Student: A glutamate on one of the target's helices is ringed by residues from all three binding loops of a nanobody. What are these proteins?

Tutor: The target is tRNA 2-thiouridine synthesizing protein E from Paucidesulfovibrio, and the site around that glutamate is mostly helical. Every verdict on binding here is a prediction from a modelled interface, with structures and outcomes computed rather than measured.

Student: The target sequence is: MATVEFNGKSFEVDEDGFLQSFDGWNPDWVEYVKEQEGIAEITDDHQKVIEFLQDYYKKNGIAPMVRILSKVTGFKLKQIYELFPSGPGKGACKMAGLPKPTGCV

The starting nanobody is: QVQLQESGGGLVQAGGSLRLTCALSERPRYINKLGWFRQPPGKEREFVASLSVRLGIPHYTDSVKGRFTISRDNAENTLYLQMNSLKTEDTAVYYCAAAYLAGTRRVSEYNYWGQGTQVTVSS

Backbone model:
Amino acid sequence: MATVEFNGKSFEVDEDGFLQSFDGWNPDWVEYVKEQEGIAEITDDHQKVIEFLQDYYKKNGIAPMVRILSKVTGFKLKQIYELFPSGPGKGACKMAGLPKPTGCV
Amino acid sequence: QVQLQESGGGLVQAGGSLRLTCALSERPRYINKLGWFRQPPGKEREFVASLSVRLGIPHYTDSVKGRFTISRDNAENTLYLQMNSLKTEDTAVYYCAAAYLAGTRRVSEYNYWGQGTQVTVSS
């Protein structure tokens, strides 16, 4: 278990850097992961992915499969990697504050 | 900081309609959920409806399903609540709210609040 300090905020993370408590998510977490991913700017497209992931996770208790993410957002897998260099799991799900997914590829 | 301002409340007879409007002072960064809550006389603030900002997915508390519609105008940065077939139990102060975290229905999870607008439904 580790703690990340960013922008005056403390975040508890697991051994892979995922947020321990979904309810602890806030915009500073997005900025932190943005820097870790080397993303220059968080666009509306990034935020659309984050919004869907959070809404889906809150309703279902698990991350969506990539096919579902792509269908609802309209972004193909290639576009998701362009937005999130580490991909839908380690990139997008992490930035959205979801726990480390087992099925997100 | 984003500021929220409700309008459109008033007195209406049961069976009537009202449309509430919530003006947002700016497009807040990382806001993922907009919502309407209400506080009936002598009760705690309760969830009414929410709308995901970018996907437009609505959710409603059971007692208002089929009667209330949440919507927004992206260009005007405005949230609406169309309230039809009003009942006396809909009497409350209505608040609009905004949250960073999507999928929220709890008062404690919303970060920004309006001042409220009174809706009174007479029999």
């Amino acid at each position: 278990m580790a703690t990340v300090e960013f922008n005056g905020k403390s975040f508890e993370v697991d051994e892979d850097g995922f947020l321990q408590s979904f309810d602890g998510w806030n915009p500073d977490w997005v900025e932190y992961v943005k820097e870790q991913e080397g993303i220059a700017e968080i666009t509306d497209d990034h935020q659309k992915v984050i919004e869907f992931l959070q809404d889906y996770y809150k309703k279902n208790g698990i991350a969506p499969m990539v096919r579902i993410l792509s269908k609802v957002t309209g972004f193909k897998l290639k576009q998701i990697y362009e937005l999130f260099p580490s991909g839908p799991g380690k990139g997008a799900c992490k930035m959205a504050g979801l726990p480390k997914p087992t099925g997100c590829v | 900081q984003v500021q929220l301002q409700e309008s459109g409340g008033g007195l209406v007879q049961a069976g009537g309609s009202l449309r509430l409007t919530c003006a947002l002072s700016e497009r807040p960064r990382y806001i993922n959920k907009l919502g309407w809550f209400r506080q009936p006389p002598g009760k705690e603030r309760e969830f009414v409806a929410s709308l995901s900002v970018r996907l437009g997915i609505p959710h409603y508390t059971d007692s208002v399903k089929g009667r209330f519609t949440i919507s927004r105008d992206n260009a005007e940065n405005t949230l609406y609540l169309q309230m039809n077939s009003l009942k006396t139990e809909d009497t409350a102060v209505y608040y609009c709210a905004a949250a960073y975290l999507a999928g929220t229905r709890r008062v404690s999870e919303y970060n920004y609040w309006g001042q409220g607008t009174q809706v009174t439904v007479s029999s």

Numbering runs sequentially along each chain, with no antibody scheme, so that glutamate is Glu51. Mutations are always in the binder, and each variant faces the incumbent, the best design so far.

In CDR2, Arg54 lies against target Gln47, Lys48 and Glu51, hydrogen-bonding to Gln47 and salt-bridging to Glu51. After Arg54→His, does binding go down?

Tutor: No, predicted binding goes up, making this the incumbent. Histidine gives up that hydrogen bond and salt bridge but keeps the packing and a backbone hydrogen bond to Glu51. A compact ring may fit here better than a long, flexible chain.

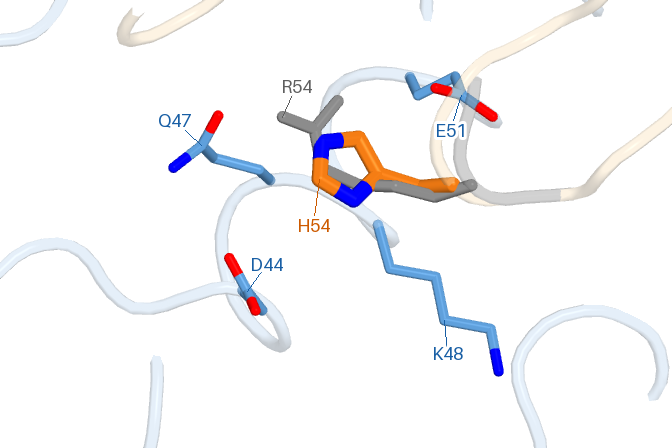
Arg54→His beside target Gln47, Lys48 and Glu51, with the old side chain gray, the new one orange and target residues blue. Throughout, dashed lines are the polar contacts of just the one model drawn; the text follows the consensus of the predictions, so the two can differ.

Student: Say we put His54→Lys into that same spot against target Gln47, Lys48 and Glu51. Gain, loss or no real change?

Tutor: A large predicted loss, with no reliable docking arrangement. Repulsion from target Lys48 is conceivable, but arginine was accommodated here, so charge alone cannot explain it.

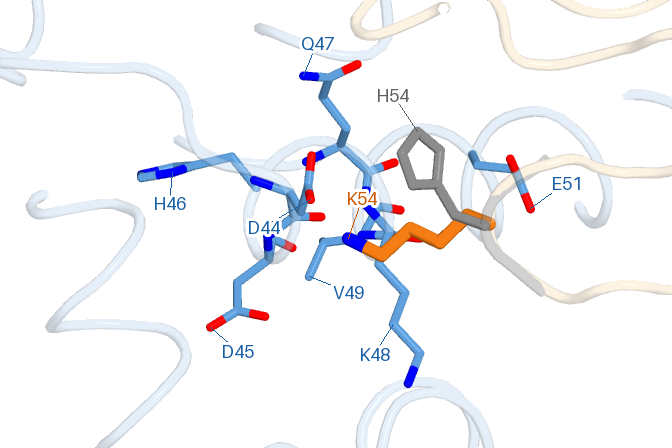
His54→Lys laid onto the earlier design's pose, near target Gln47, Lys48 and Glu51.

Student: In CDR1, Arg29 now only grazes target Glu31, while Asn32 rests on Glu51 and hydrogen-bonds to Gln54. What is the expected outcome of Arg29→Lys + Asn32→Leu?

Tutor: Likely improved, and both are carried forward. Lys29 brushes target Ile42 and Gln47, Leu32 packs against Trp25 and Glu51, and binder His54 reaches Asp44. Leucine meeting an aromatic ring is a plausible benefit, though the mutations cannot be credited separately.

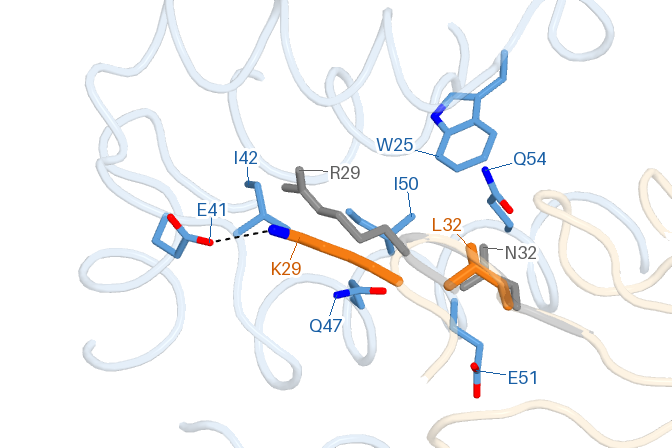
Arg29→Lys + Asn32→Leu, with target Trp25, Ile42, Gln47, Glu51 and Gln54.

Student: Binder His54 now touches target Asp44, Gln47, Lys48 and Glu51. With His54→Trp, should we expect improvement?

Tutor: No, expect a decline. Tryptophan keeps the same partners and the backbone hydrogen bond, so the contacts don't explain it. Its double ring may be too bulky for this polar patch.

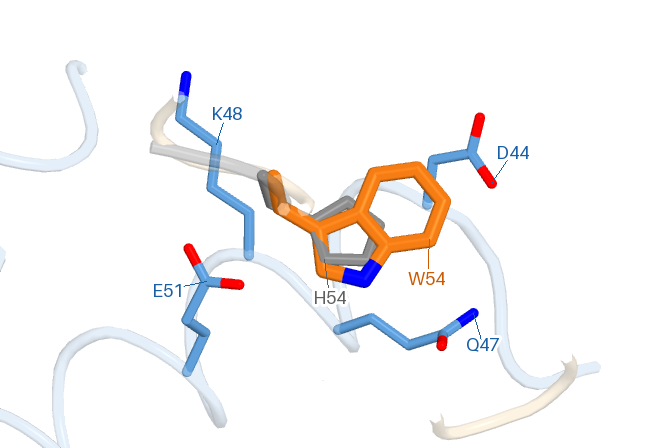
His54→Trp among target Asp44, Gln47, Lys48 and Glu51.

Student: Binder Tyr30 covers target Pro27, Val30, Ile42 and Gln47 and hydrogen-bonds to Glu31. Ser52 hydrogen-bonds to Glu51. Does Tyr30→Leu + Ser52→Arg weaken the interaction?

Tutor: Yes, the model has it weakening. Leu30 loses Ile42 and the Glu31 bond. Arg52 salt-bridges to target Asp55 but nears the like-charged Lys59, and binder Lys33 loses its own bridge to Asp55. Either mutation could be responsible.

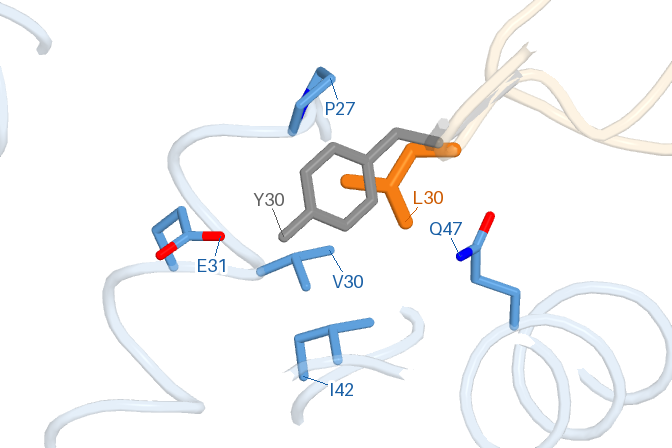
The Tyr30→Leu part of the variant, with target Pro27, Val30, Glu31, Ile42 and Gln47.

Student: With Ser52→Lys alone, replacing the serine bonded to target Glu51, does the binder become less sticky?

Tutor: Yes, less sticky by prediction. Lys52 leaves Glu51 for a salt bridge with Asp55, close to target Lys59. Binder Lys33 again loses its bridge, and Leu55 comes off target Val72. The new charge seems merely to displace an existing pairing.

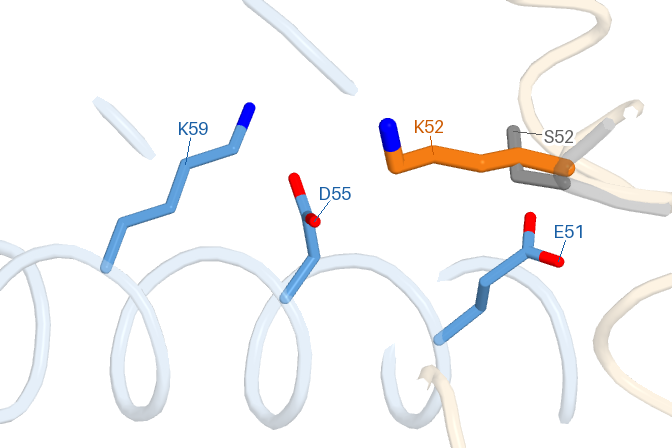
Ser52→Lys with target Glu51, Asp55 and Lys59.

Student: Binder Leu32 touches target Trp25 and Glu51, Lys33 pairs with Asp55, His54 sits by Glu51, and Tyr100 in CDR3 lies on Trp25 and Pro27. After Leu32→Asn + Lys33→Glu + His54→Leu + Tyr100→Gly, does binding drop?

Tutor: Yes, predicted binding drops steeply, and the model finds no convincing placement. Contacts in all three loops are altered together, so no single mutation can be blamed.

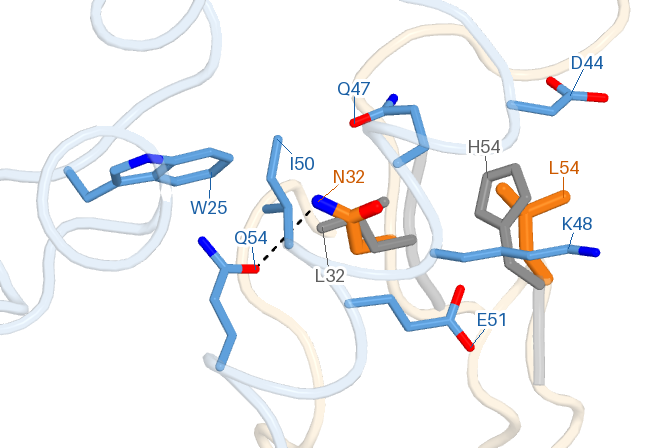
His54→Leu and Leu32→Asn from this variant, near target Trp25, Gln47, Lys48 and Glu51.

Student: Say we make Tyr30→Leu + Tyr100→Leu. Both tyrosines touch target Pro27, with Tyr30 also bonded to Glu31 and Tyr100 against Trp25. Gain, loss or neither?

Tutor: A large computed loss. Both leucines still reach Pro27, but Leu30 loses Ile42 and Glu31, Leu100 loses Trp25, and nearby CDR3 contacts rearrange. Flat aromatic rings probably cover the surface around this proline better than branched chains do.

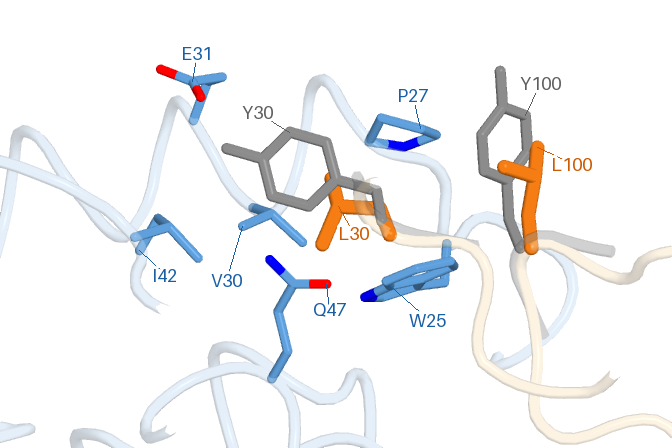
Tyr30→Leu + Tyr100→Leu, with target Trp25, Pro27, Glu31 and Ile42.

Student: Binder Ala102 rests on target Glu51 and makes a backbone hydrogen bond to Gln54. What is the forecast for Ala102→Val?

Tutor: Likely impaired. Valine keeps those contacts and adds Asp55, but binder Lys33 and the Gly103 backbone both lose their bonds to that aspartate. The extra bulk appears to crowd out polar partners.

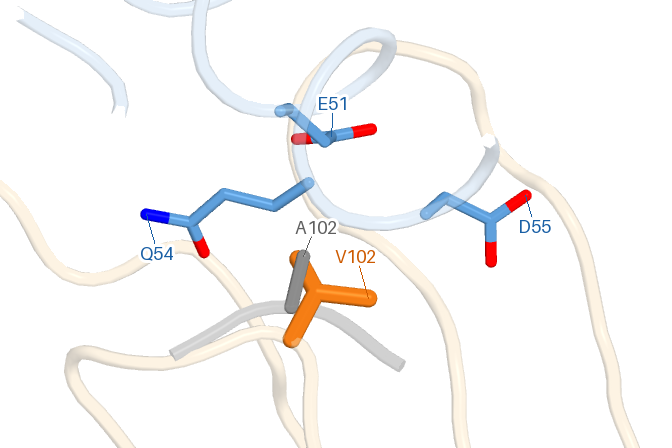
Ala102→Val against target Glu51, Gln54 and Asp55.

Student: Binder Lys29 only skims target Ile42 and Gln47. Should we expect Lys29→Ser to help?

Tutor: No, expect a decline. Ser29 makes a backbone hydrogen bond to Gln47, but binder Arg27 loses a salt bridge to target Asp44, and Tyr30 loses Val30 and its Glu31 bond. Position 29 may matter through how it sets the loop.

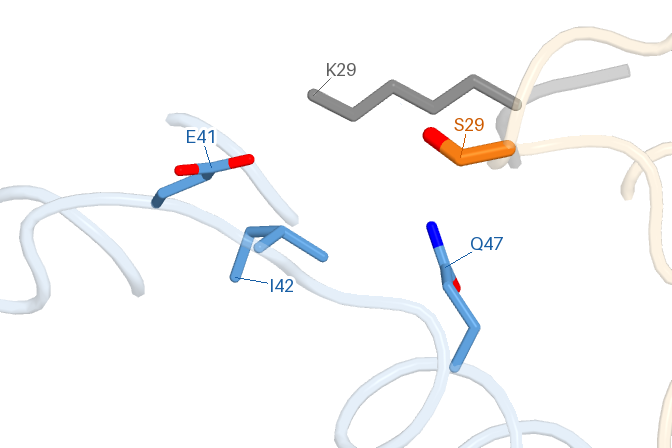
Lys29→Ser near target Glu41, Ile42 and Gln47.

Student: Alongside Lys29's light contact, binder Leu32 and His54 both pack against target Glu51, and the Gly103 backbone bonds to Asp55. Does Lys29→Val + Leu32→Val + His54→Gly + Gly103→Thr weaken the interaction?

Tutor: Yes, it is predicted to weaken it greatly, leaving no trustworthy complex. Shrinking side chains around Glu51 could strip away packing, but the individual effects are unresolved.

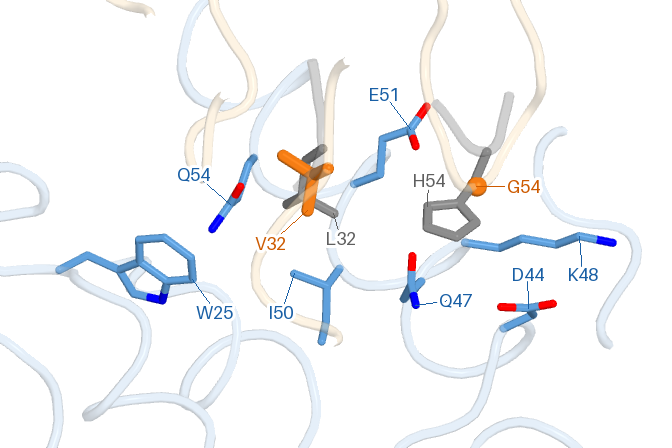
His54→Gly and Leu32→Val from this variant, with target Trp25, Gln47, Lys48 and Glu51.

Student: Binder Leu101 sits on target Phe22 and Trp25. With Leu101→Met, is the binder less sticky?

Tutor: No, it is modelled as stickier and becomes the incumbent. Methionine keeps both aromatic partners and extends to Asp23, although binder Tyr100 slips off Trp25. A flexible, unbranched hydrophobic chain may follow those rings more closely.

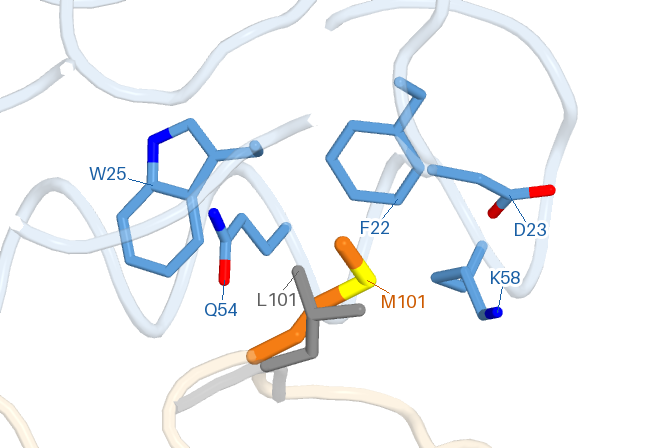
Leu101→Met with target Phe22, Asp23 and Trp25.

Student: Binder Lys29 has no lasting target contact in this incumbent. After Lys29→Arg, does binding go down?

Tutor: No, the prediction stays level, so lysine remains. Arg29 forms a salt bridge with target Glu31, while binder Arg106 comes near the like-charged Lys58. These might offset each other, or an exposed bridge may simply be worth little.

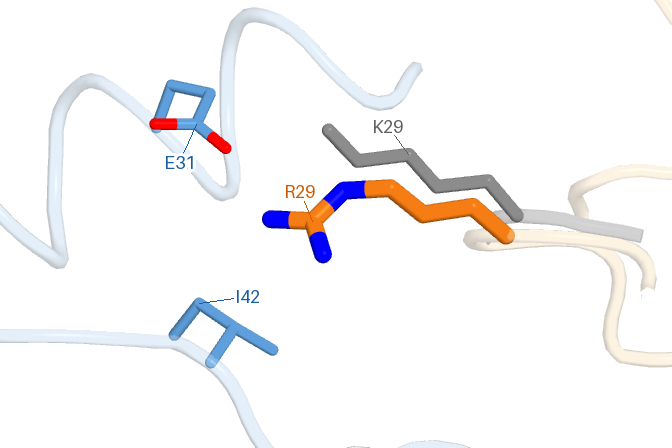
Lys29→Arg near target Glu31 and Ile42.

Student: Binder Lys33 pairs with target Asp55, His54 spans Asp44 to Glu51, Tyr100 touches Pro27, and Met101 covers Phe22, Asp23 and Trp25. Say we make Lys33→Arg + His54→Lys + Tyr100→Val + Met101→Gly. Gain, loss or little change?

Tutor: A large predicted loss, without a dependable binding orientation. His54→Lys did that alone earlier and may suffice here, though trimming the CDR3 side chains could add to it.

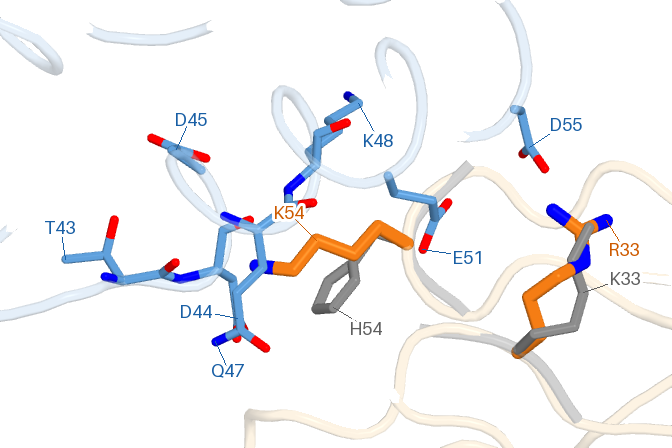
His54→Lys and Lys33→Arg from this variant, laid onto the earlier design's pose, with target Lys48, Glu51 and Asp55.

Student: Again binder Lys33 bridges to target Asp55 and Tyr100 touches Pro27, while Thr104 and Arg105 have no regular partners. What is the expected outcome of Lys33→Glu + Tyr100→Phe + Thr104→Gly + Arg105→Thr?

Tutor: Likely improved, and the whole set is carried forward. Glu33 and Thr105 stay clear of the target, Phe100 keeps Pro27, and Gly104 grazes Lys58. Target Asp55 loses binder Lys33 and Gly103 but gains packing from Ile57 and a hydrogen bond from His59, while Met101 reaches target Lys58. That reorganization may outweigh the lost bridge, but no one mutation can take the credit.

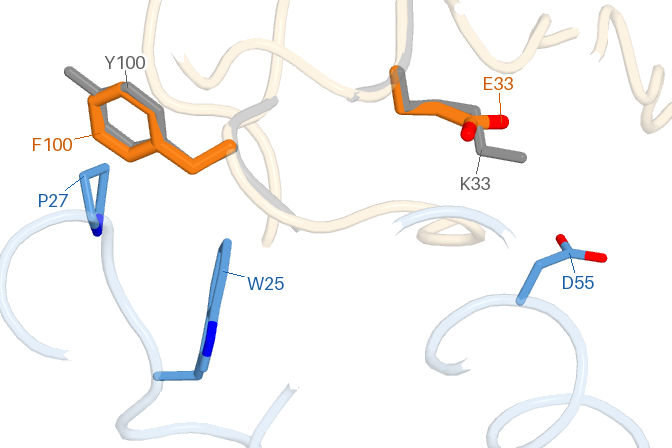
Tyr100→Phe and Lys33→Glu from this variant, with target Trp25, Pro27 and Asp55.

Student: Binder Ser52 still hydrogen-bonds to target Glu51. In this new background, should we expect Ser52→Lys to improve things?

Tutor: No, expect no meaningful change, so serine stays. Lys52 packs on Glu51 and bridges to Asp55, still near target Lys59, while binder Ile57 and His59 lose Asp55. It again looks like a trade of partners, perhaps cheaper now that there is no Lys33 to displace.

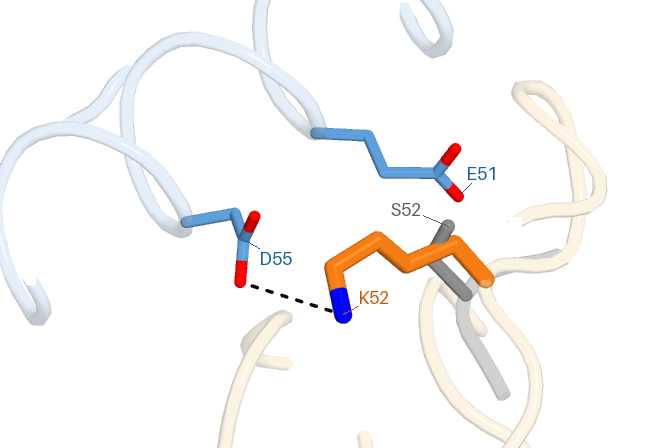
Ser52→Lys beside target Glu51 and Asp55.

Student: Binder His54 packs on target Asp44, Gln47, Lys48 and Glu51, now hydrogen-bonding to Glu51 through its side chain too. Met101 touches Phe22, Trp25 and Lys58. Does His54→Tyr + Met101→Ala weaken the interaction?

Tutor: No, the computed interaction is essentially unaffected, and the incumbent stands. Tyr54 keeps the packing and trades the side-chain bond to Glu51 for bonds to Asp44 and Gln47. Ala101 retains Phe22 and Trp25 but loses Lys58. A gain at one position could be masking a loss at the other.

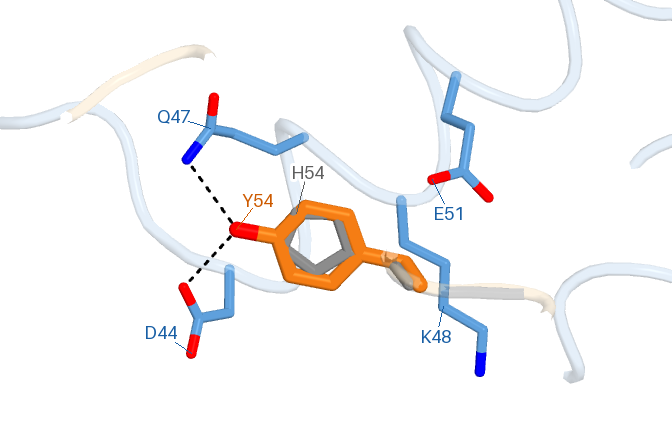
The His54→Tyr part of the variant, with target Asp44, Gln47, Lys48 and Glu51.

Student: Which design comes out best overall?

Tutor: The one combining Arg29→Lys + Asn32→Leu + Lys33→Glu + Arg54→His + Tyr100→Phe + Leu101→Met + Thr104→Gly + Arg105→Thr. It is predicted to bind far better than the start, with a confidently modelled interface.

Its sequence is: QVQLQESGGGLVQAGGSLRLTCALSERPKYILELGWFRQPPGKEREFVASLSVHLGIPHYTDSVKGRFTISRDNAENTLYLQMNSLKTEDTAVYYCAAAFMAGGTRVSEYNYWGQGTQVTVSS

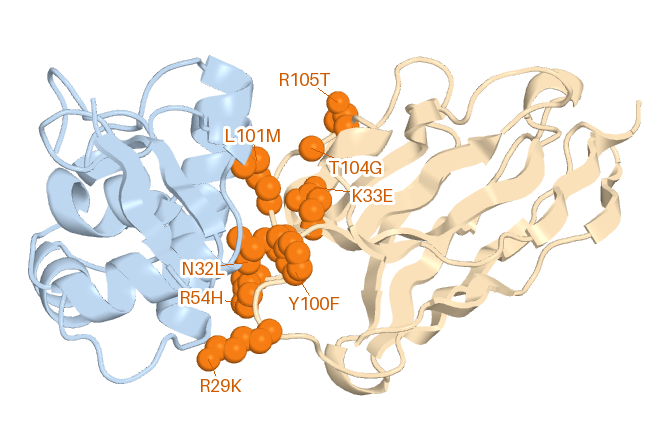
The whole final complex, with the target pale blue, the binder pale orange and side chains that differ from the start as orange spheres.

Student: So what does this target want from a binder?

Tutor: The predictions favor surrounding target Glu51 with hydrogen bonds from binder Ser52 and the backbone of residues 53 to 55, plus packing from Leu32 and a small Ala102. Position 54 suits a single polar ring, with histidine best supported. Binder Leu55 supplies hydrophobic contact with target Phe52 and Val72.

They also favor aromatic rings at binder positions 30 and 100 around target Pro27, with the Tyr30 hydroxyl reaching Glu31, and methionine at 101 against Phe22 and Trp25. Target Asp55 can be served by binder Ile57 and His59 without a salt bridge, and position 29 does better with lysine or arginine than with serine.

They disfavor lysine or tryptophan at 54, valine at 102, and replacing both aromatic rings with leucine. A long positive side chain at 52 brings no predicted gain, probably because its new salt bridge comes at the expense of other contacts.